Mutating a minibinder against a bacterial ferredoxin subunit

The target is the ferredoxin subunit of bacterial phenylpropionate dioxygenase: MTWIRACEIDAVDDGEATVLQRSPEPPVAVFNVGGEFFATDDTCTHDNYSLADGYIDDEVVECPLHMAKFCIRTGKVLSPPATRGLTSYPVKVEDGAVYVDV

The starting binder is: GMERILEEAKRDLEEMAKEGGLKPEVSYKATERDVVVQLKFDESKETVEKLAKKIREYFKNNEKYKNFELELNVYEYDNGDVWLSLILKLQ

Here is the predicted structure of the unmutated complex.
């Protein structure tokens, strides 16, 4: 269990996302959905593209490359061409910042 | 351009599904280099895979798609939905 500071809570608006860069580990996408924060792997499981740049509707993110959809809350894959889900990471808000348990 | 190829691919896929007695829900998009068509079926994965085999043969051998690499997959998601996903990638 390792909490990493991802961003300030006011840095990501409702319906938006940002990327928590890691090294050497892959990046993590941090989403704001209705004021609640979620974190998943940032890389679409079908093709290498950032999901933080995806289209967000409620708790669903769509990869803009080939329309693969994932549940933001759980990381579950919802549509093709992806067939594998994303890892979902615990999130907490503390002292005005969003932390992700990686 | 890519929009014409998208329209043709969508039409071909809908026609091939209809010939097989199937009526999927269709989603589609084109980018600068890719055409994506997705069909959602209320059928078994086995049934859709049989159709997918015919579709793969058609697209690999049709002159109008010769400049594209074909990616075609059938997958059943946890809610029981079965999808066929076709992507034409401009070479």
């Amino acid at each position: 269990m390792t909490w990493i500071r991802a961003c300030e809570i006011d840095a990501v608006d409702d319906g938006e996302a940002t990327v928590l860069q890691r090294s050497p580990e892959p990046p993590v996408a941090v989403f704001n959905v209705g004021g609640e924060f979620f974190a998943t792997d940032d890389t679409c499981t079908h093709d290498n593209y950032s999901l933080a740049d995806g289209y967000i509707d409620d708790e669903v993110v769509e990869c803009p490359l080939h329309m693969a959809k994932f549940c933001i809350r759980t990381g579950k894959v919802l549509s093709p061409p992806a067939t594998r889900g994303l890892t979902s990471y615990p999130v907490k808000v503390e002292d005005g910042a969003v932390y992700v348990d990686v | 351009g890519m929009e014409r190829i998208l329209e043709e691919a969508k039409r071909d896929l809908e026609e091939m599904a209809k010939e097989g007695g199937l009526k999927p829900e269709v989603s589609y998009k084109a980018t600068e280099r890719d055409v994506v068509v997705q069909l959602k079926f209320d059928e078994s994965k086995e049934t859709v895979e049989k159709l997918a085999k015919k579709i793969r043969e058609y697209f690999k051998n049709n002159e109008k798609y010769k400049n594209f690499e074909l990616e075609l997959n059938v997958y059943e998601y946890d809610n029981g939905d079965v999808w066929l996903s076709l992507i034409l990638k401009l070479q």

All structures and binding effects here are model predictions, so experiments might show something different.

Q: The binder's Gln38, on strand 2, hydrogen-bonds to the backbone of target His66 and Pro80 and rests against Met67 and Pro80. Is the Q38F variant predicted to bind worse?

A: No, about equally. Phenylalanine loses the hydrogen bonds but adds contact with target Pro81, which may offset them. Gln38 stays.

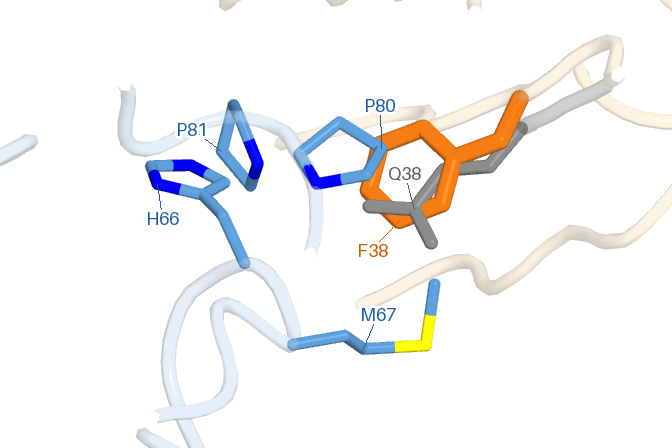
Q38F, with the old side chain gray, the new one orange, and target His66, Met67, Pro80 and Pro81 blue. These views use one predicted model apiece and draw its polar contacts as dashes; the description keeps to bonds found in a majority of the models.

Q: Say we engineer K89R into binder strand 4, where Lys89 grazes target Asp47 and His66. Gain, loss, or no real change in predicted binding?

A: No real change, so lysine stays. Arginine also brushes target His46, but its contacts all remain marginal.

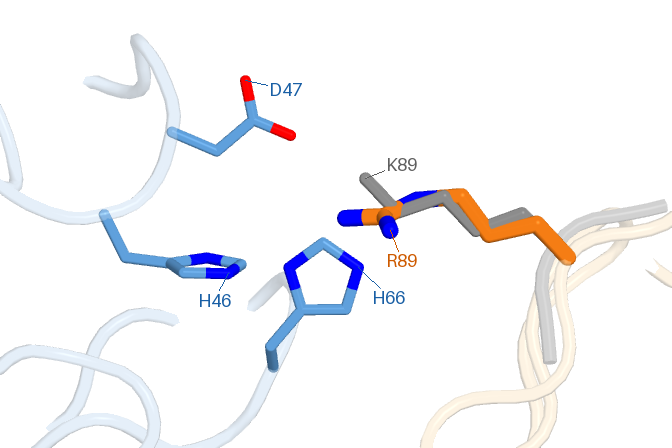
K89R beside target His46, Asp47 and His66.

Q: The binder's Tyr77, on strand 3, lies along target Val77 through Pro80 and hydrogen-bonds to the backbone of Ser79 and Ala82. Could Y77T cost some grip?

A: Yes, the modelled grip loosens. Threonine only skims target Leu78, apparently too short to span this loop. Binder Asp78 also loses its salt bridge to target Lys76, and binder Gln38 its bond to target His66.

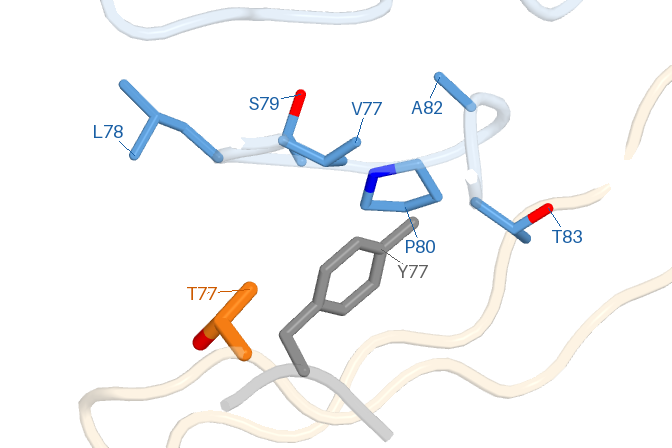
Y77T beside target Val77 through Pro80 and Ala82.

Q: The binder's Asn62 sits in a loop with no lasting target contact. Is N62S expected to bind worse?

A: No, about equally. Serine makes no lasting contact either, and is not kept.

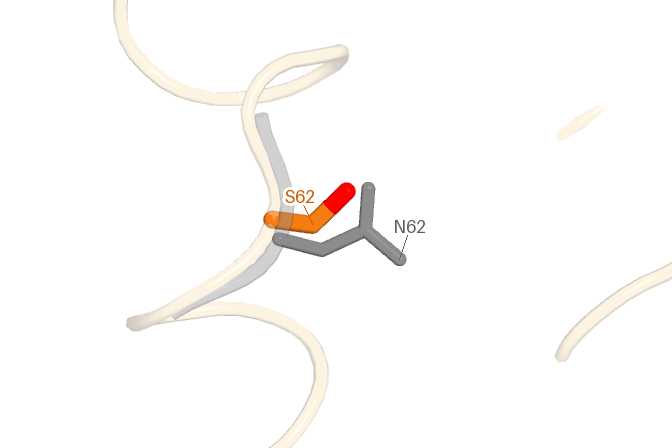
N62S, with no target residue close enough to draw.

Q: Suppose we put T31Y into a binder loop, where Thr31 just reaches target Leu65. Gain, loss, or no real change?

A: A predicted loss. Tyrosine presses against target Pro64, Leu65 and His66, but binder Lys29 and Gln38 lose their hydrogen bonds to target Pro64 and His66, respectively. The bulky ring may disturb their fit.

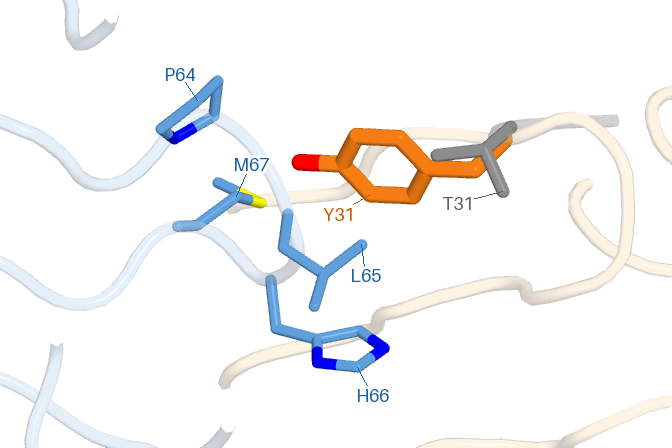
T31Y beside target Pro64 through Met67.

Q: The binder's Ser27, on strand 1, hardly meets target Met67. Could S27I weaken the hold?

A: No, the computed hold tightens. Isoleucine settles against target Met67, whose greasy side chain probably prefers a nonpolar neighbour to a hydroxyl. This becomes the best design so far.

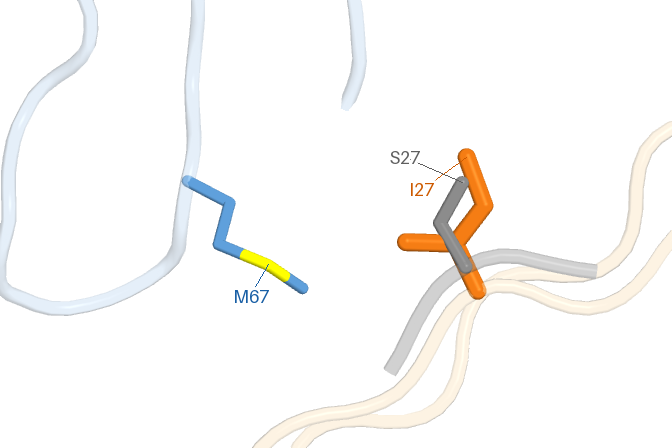
S27I beside target Met67.

Q: Binder Tyr77 covers target Val77 through Pro80 and bonds to the backbone of Ser79 and Ala82. Is Y77F predicted to bind worse than the best design so far?

A: Yes, worse. Phenylalanine covers the same residues but makes neither hydrogen bond, suggesting that the hydroxyl matters. New contacts from binder Tyr75 to target Pro80 and Pro81 do not make up the difference.

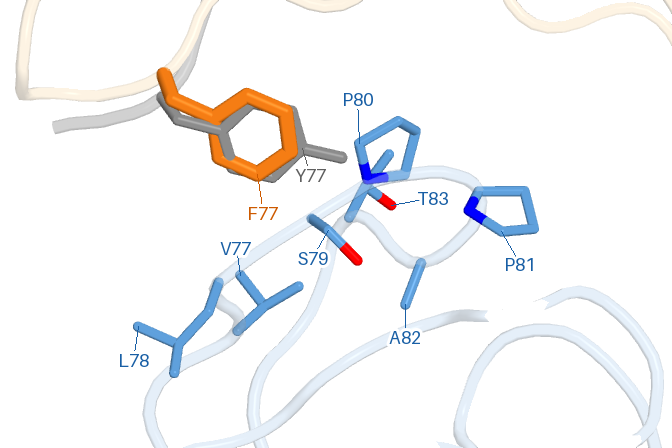
Y77F beside target Val77 through Thr83.

Q: Say we introduce I87Q on binder strand 4, where Ile87 leans on target His66 and Pro81. Does predicted binding rise, fall or hold?

A: It falls sharply. The binder can no longer be placed reliably on the target, so there are no new contacts to read. A polar amide may be a poor substitute for hydrocarbon against these two rings.

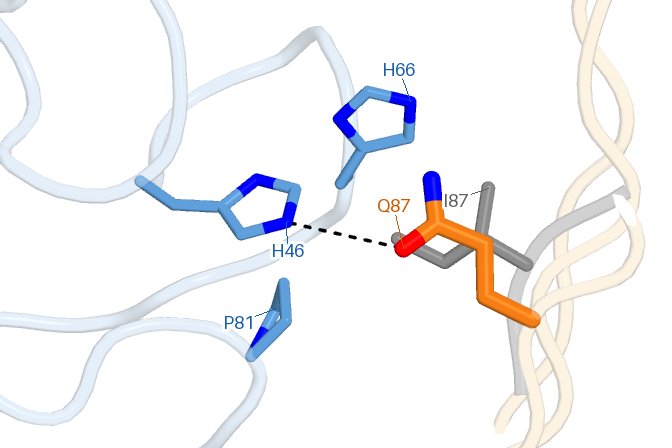
I87Q with target His46, His66 and Pro81.

Q: Binder Gln38 touches target Met67 and Pro80 and bonds to the backbone of His66 and Pro80. Could Q38L cost some grip?

A: No, the predicted grip tightens. Leucine gives up the hydrogen bonds but still meets target Met67 and Pro80. This patch seems to favor a nonpolar side chain, with leucine perhaps fitting more easily than the larger phenylalanine. Q38L joins S27I in the best design so far.

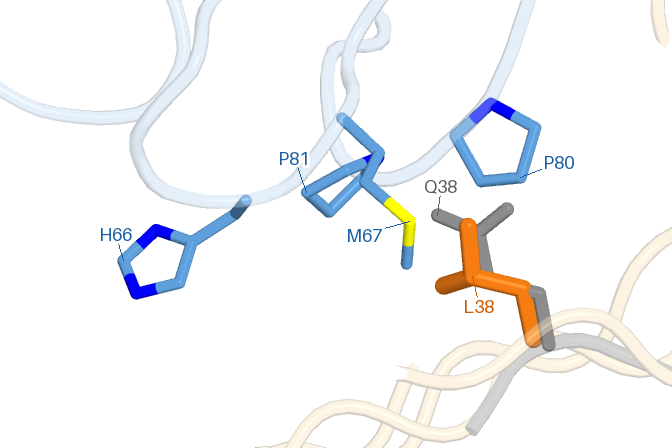
Q38L beside target His66, Met67, Pro80 and Pro81.

Q: Binder Thr31 makes only glancing contact with target Leu65. Is the T31F variant expected to bind worse?

A: Yes, worse. Phenylalanine contacts target Leu65 and His66, while binder Lys29 again loses its bond to target Pro64. Both aromatic mutations share that loss, which may outweigh their added packing.

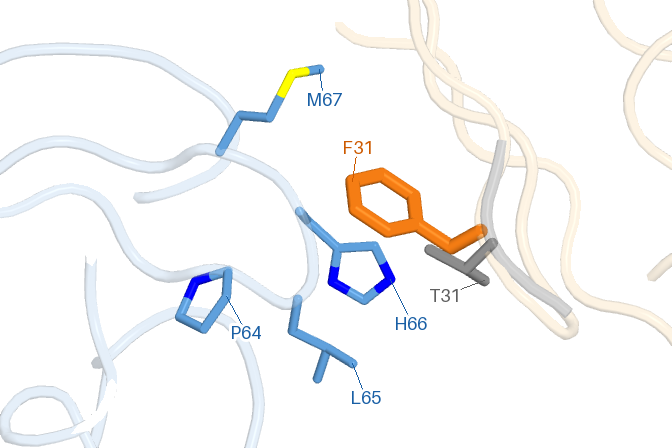
T31F beside target Pro64 through Met67.

Q: Say we engineer I27A, shortening the binder side chain that rests on target Met67. Gain, loss, or no real change?

A: No real change is predicted. Alanine still contacts target Met67, so nonpolar character may count for more than size here. Ile27 is retained.

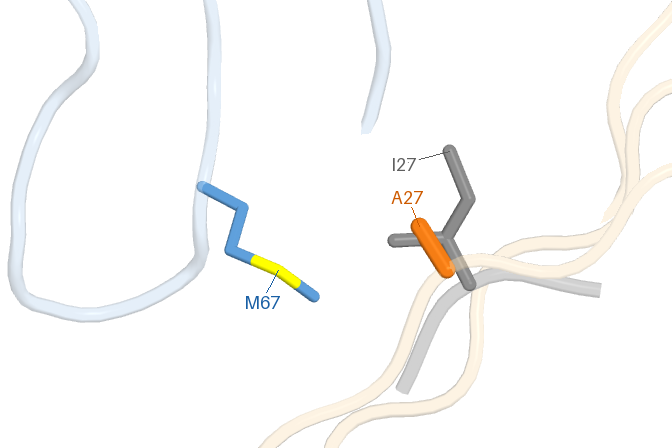
I27A beside target Met67.

Q: The binder's Val36, on strand 2, nestles against target His66 and Met67. Could V36L loosen the grip?

A: Yes, the modelled grip loosens. Leucine keeps both partners, but binder Leu38 loses its packing against target Met67, as does binder Asp78 against target Lys76. The longer side chain probably crowds a snug spot.

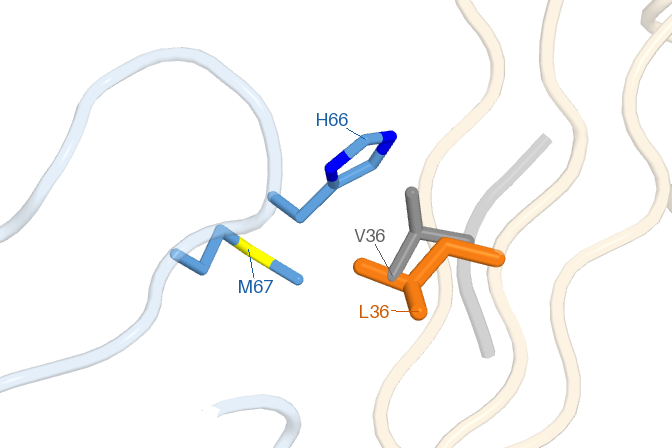
V36L beside target His66 and Met67.

Q: The binder's Tyr75, on strand 3, touches target Thr83 and hydrogen-bonds to its backbone. Is Y75A predicted to bind worse?

A: No, about equally. Alanine scarcely reaches target Thr83, and binder Tyr77 loses its bond to target Ser79. The contacts do not explain why this costs so little. Tyr75 stays.

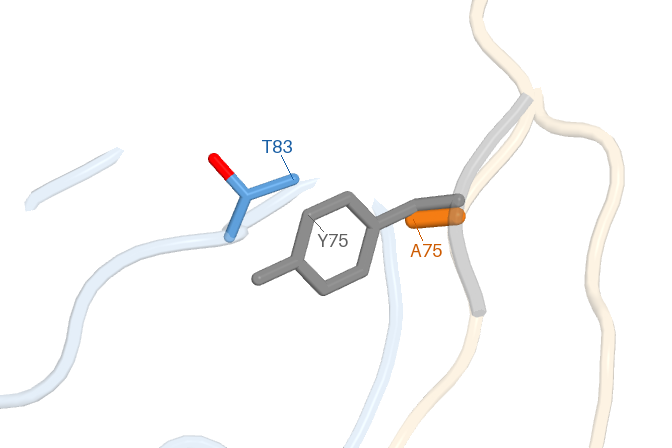
Y75A beside target Thr83.

Q: Suppose we make K29Y on binder strand 1, where Lys29 bonds to the backbone of target Pro64 and lies against Met67. Gain, loss, or no real change?

A: A large predicted loss. Tyrosine still touches target Met67 but bonds to the backbone of His66 instead. Binder Ile27 and Val36 both lose their target packing, suggesting that the ring wedges this patch apart.

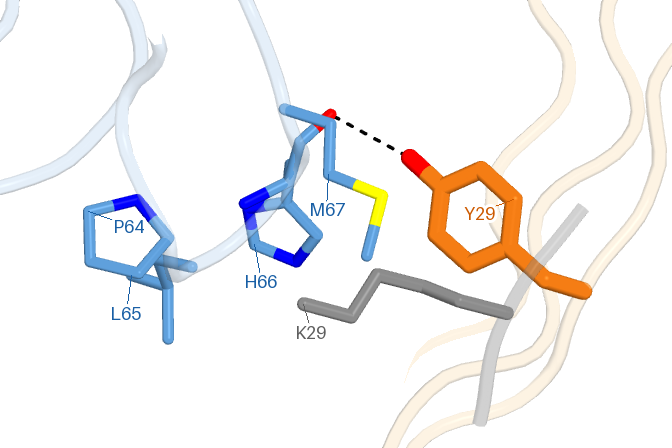
K29Y beside target Pro64 through Met67.

Q: The binder's Asp34, on strand 2, touches and hydrogen-bonds to target His66. Could D34E cost some grip?

A: Yes, the computed grip weakens. Glutamate keeps those contacts, but a salt bridge that binder Lys89 makes with target Asp47 in the best design so far disappears. The extra length may shift the local fit.

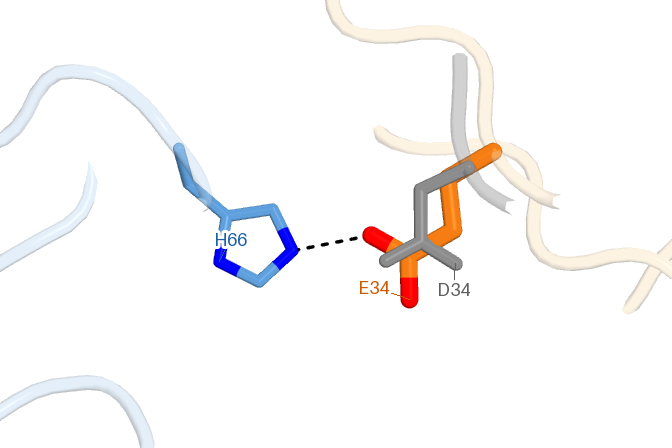
D34E beside target His66.

Q: The binder's Ser85, on strand 4, now sits against target Pro81. Is S85A expected to bind worse?

A: Yes, far worse. Alanine only grazes target Pro80. Binder Glu71 loses its packing with target His46, and binder Tyr75 trades its bond to target Thr83 for contact with Pro80 and Pro81. The hydroxyl may help seat the sheet, though the contacts leave so large a loss partly unexplained.

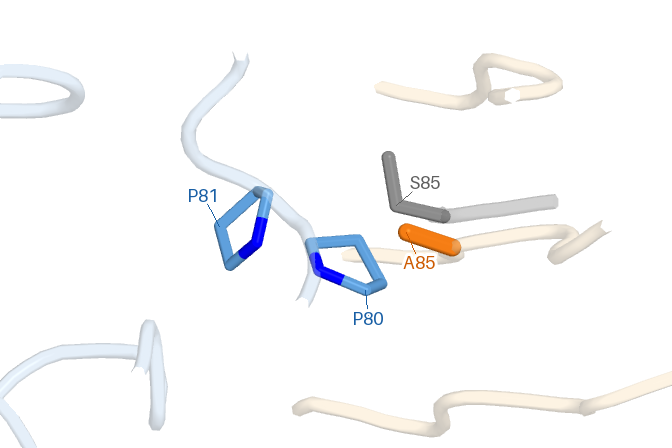
S85A beside target Pro80 and Pro81.

Q: Say we put E71T on binder strand 3, where Glu71 touches and hydrogen-bonds to target His46. Gain, loss, or no real change?

A: A large loss in predicted binding. Threonine has no stable target contact, probably because it lacks glutamate's reach and its carboxylate.

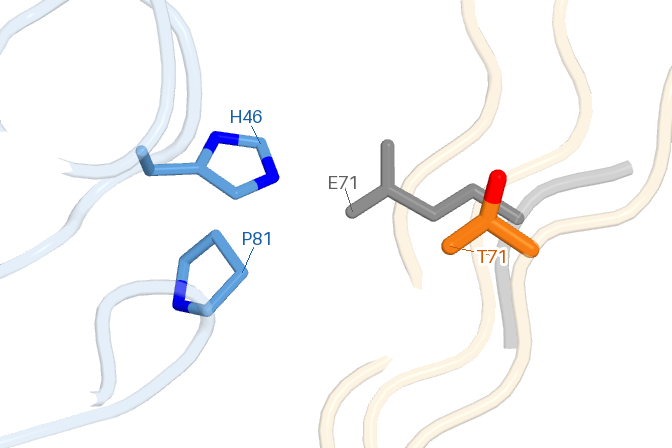
E71T with target His46 and Pro81.

Q: Binder Lys89 now forms a salt bridge with target Asp47. Could K89R weaken the hold in this setting?

A: No, the predicted hold stays about as before. Arginine keeps the salt bridge, so either positive side chain seems to serve. Lysine remains.

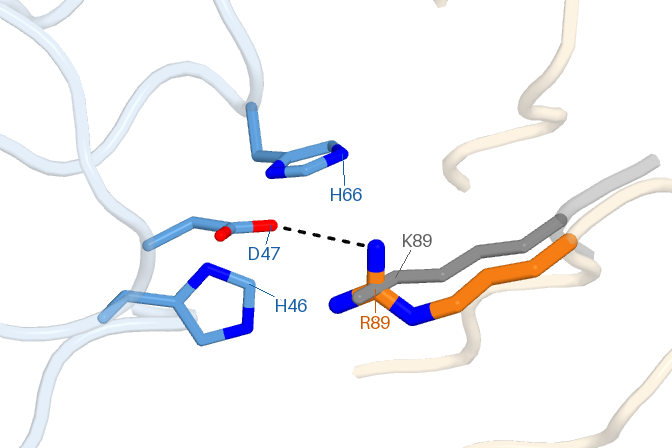
K89R beside target His46, Asp47 and His66.

The best design overall is S27I/Q38L, with a confidently modelled interface and predicted binding far better than at the start: GMERILEEAKRDLEEMAKEGGLKPEVIYKATERDVVVLLKFDESKETVEKLAKKIREYFKNNEKYKNFELELNVYEYDNGDVWLSLILKLQ

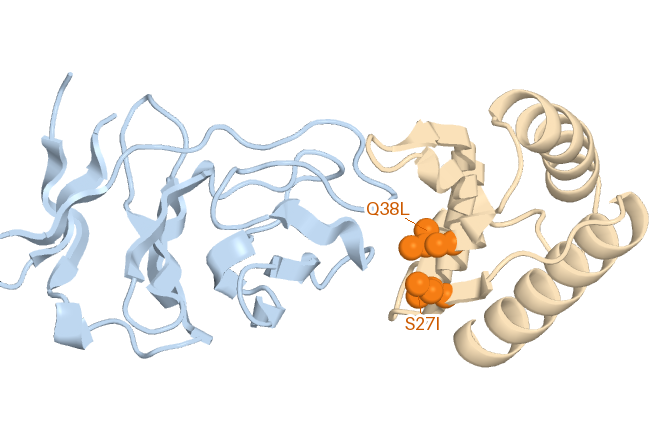
The final complex, with the target pale blue, the binder pale orange and the S27I/Q38L side chains as orange spheres.

The predictions favor a binder whose sheet offers modest nonpolar side chains to target His66, Met67, Pro80 and Pro81. On the binder, that means isoleucine or alanine at 27, valine at 36, leucine at 38 and isoleucine at 87.

Around that patch, they favor polar groups of a particular reach: binder Lys29 for the backbone of target Pro64, binder Asp34 for target His66, and binder Glu71 for target His46. The binder also does best with serine at 85 and with both ring and hydroxyl at Tyr77. Its positions 62, 75 and 89 tolerate the mutations tried.

The predictions argue against aromatic rings at binder positions 29 and 31, longer side chains at 34 and 36, a shorter one at 71, a polar amide at 87, and removing the hydroxyl at 77 or 85.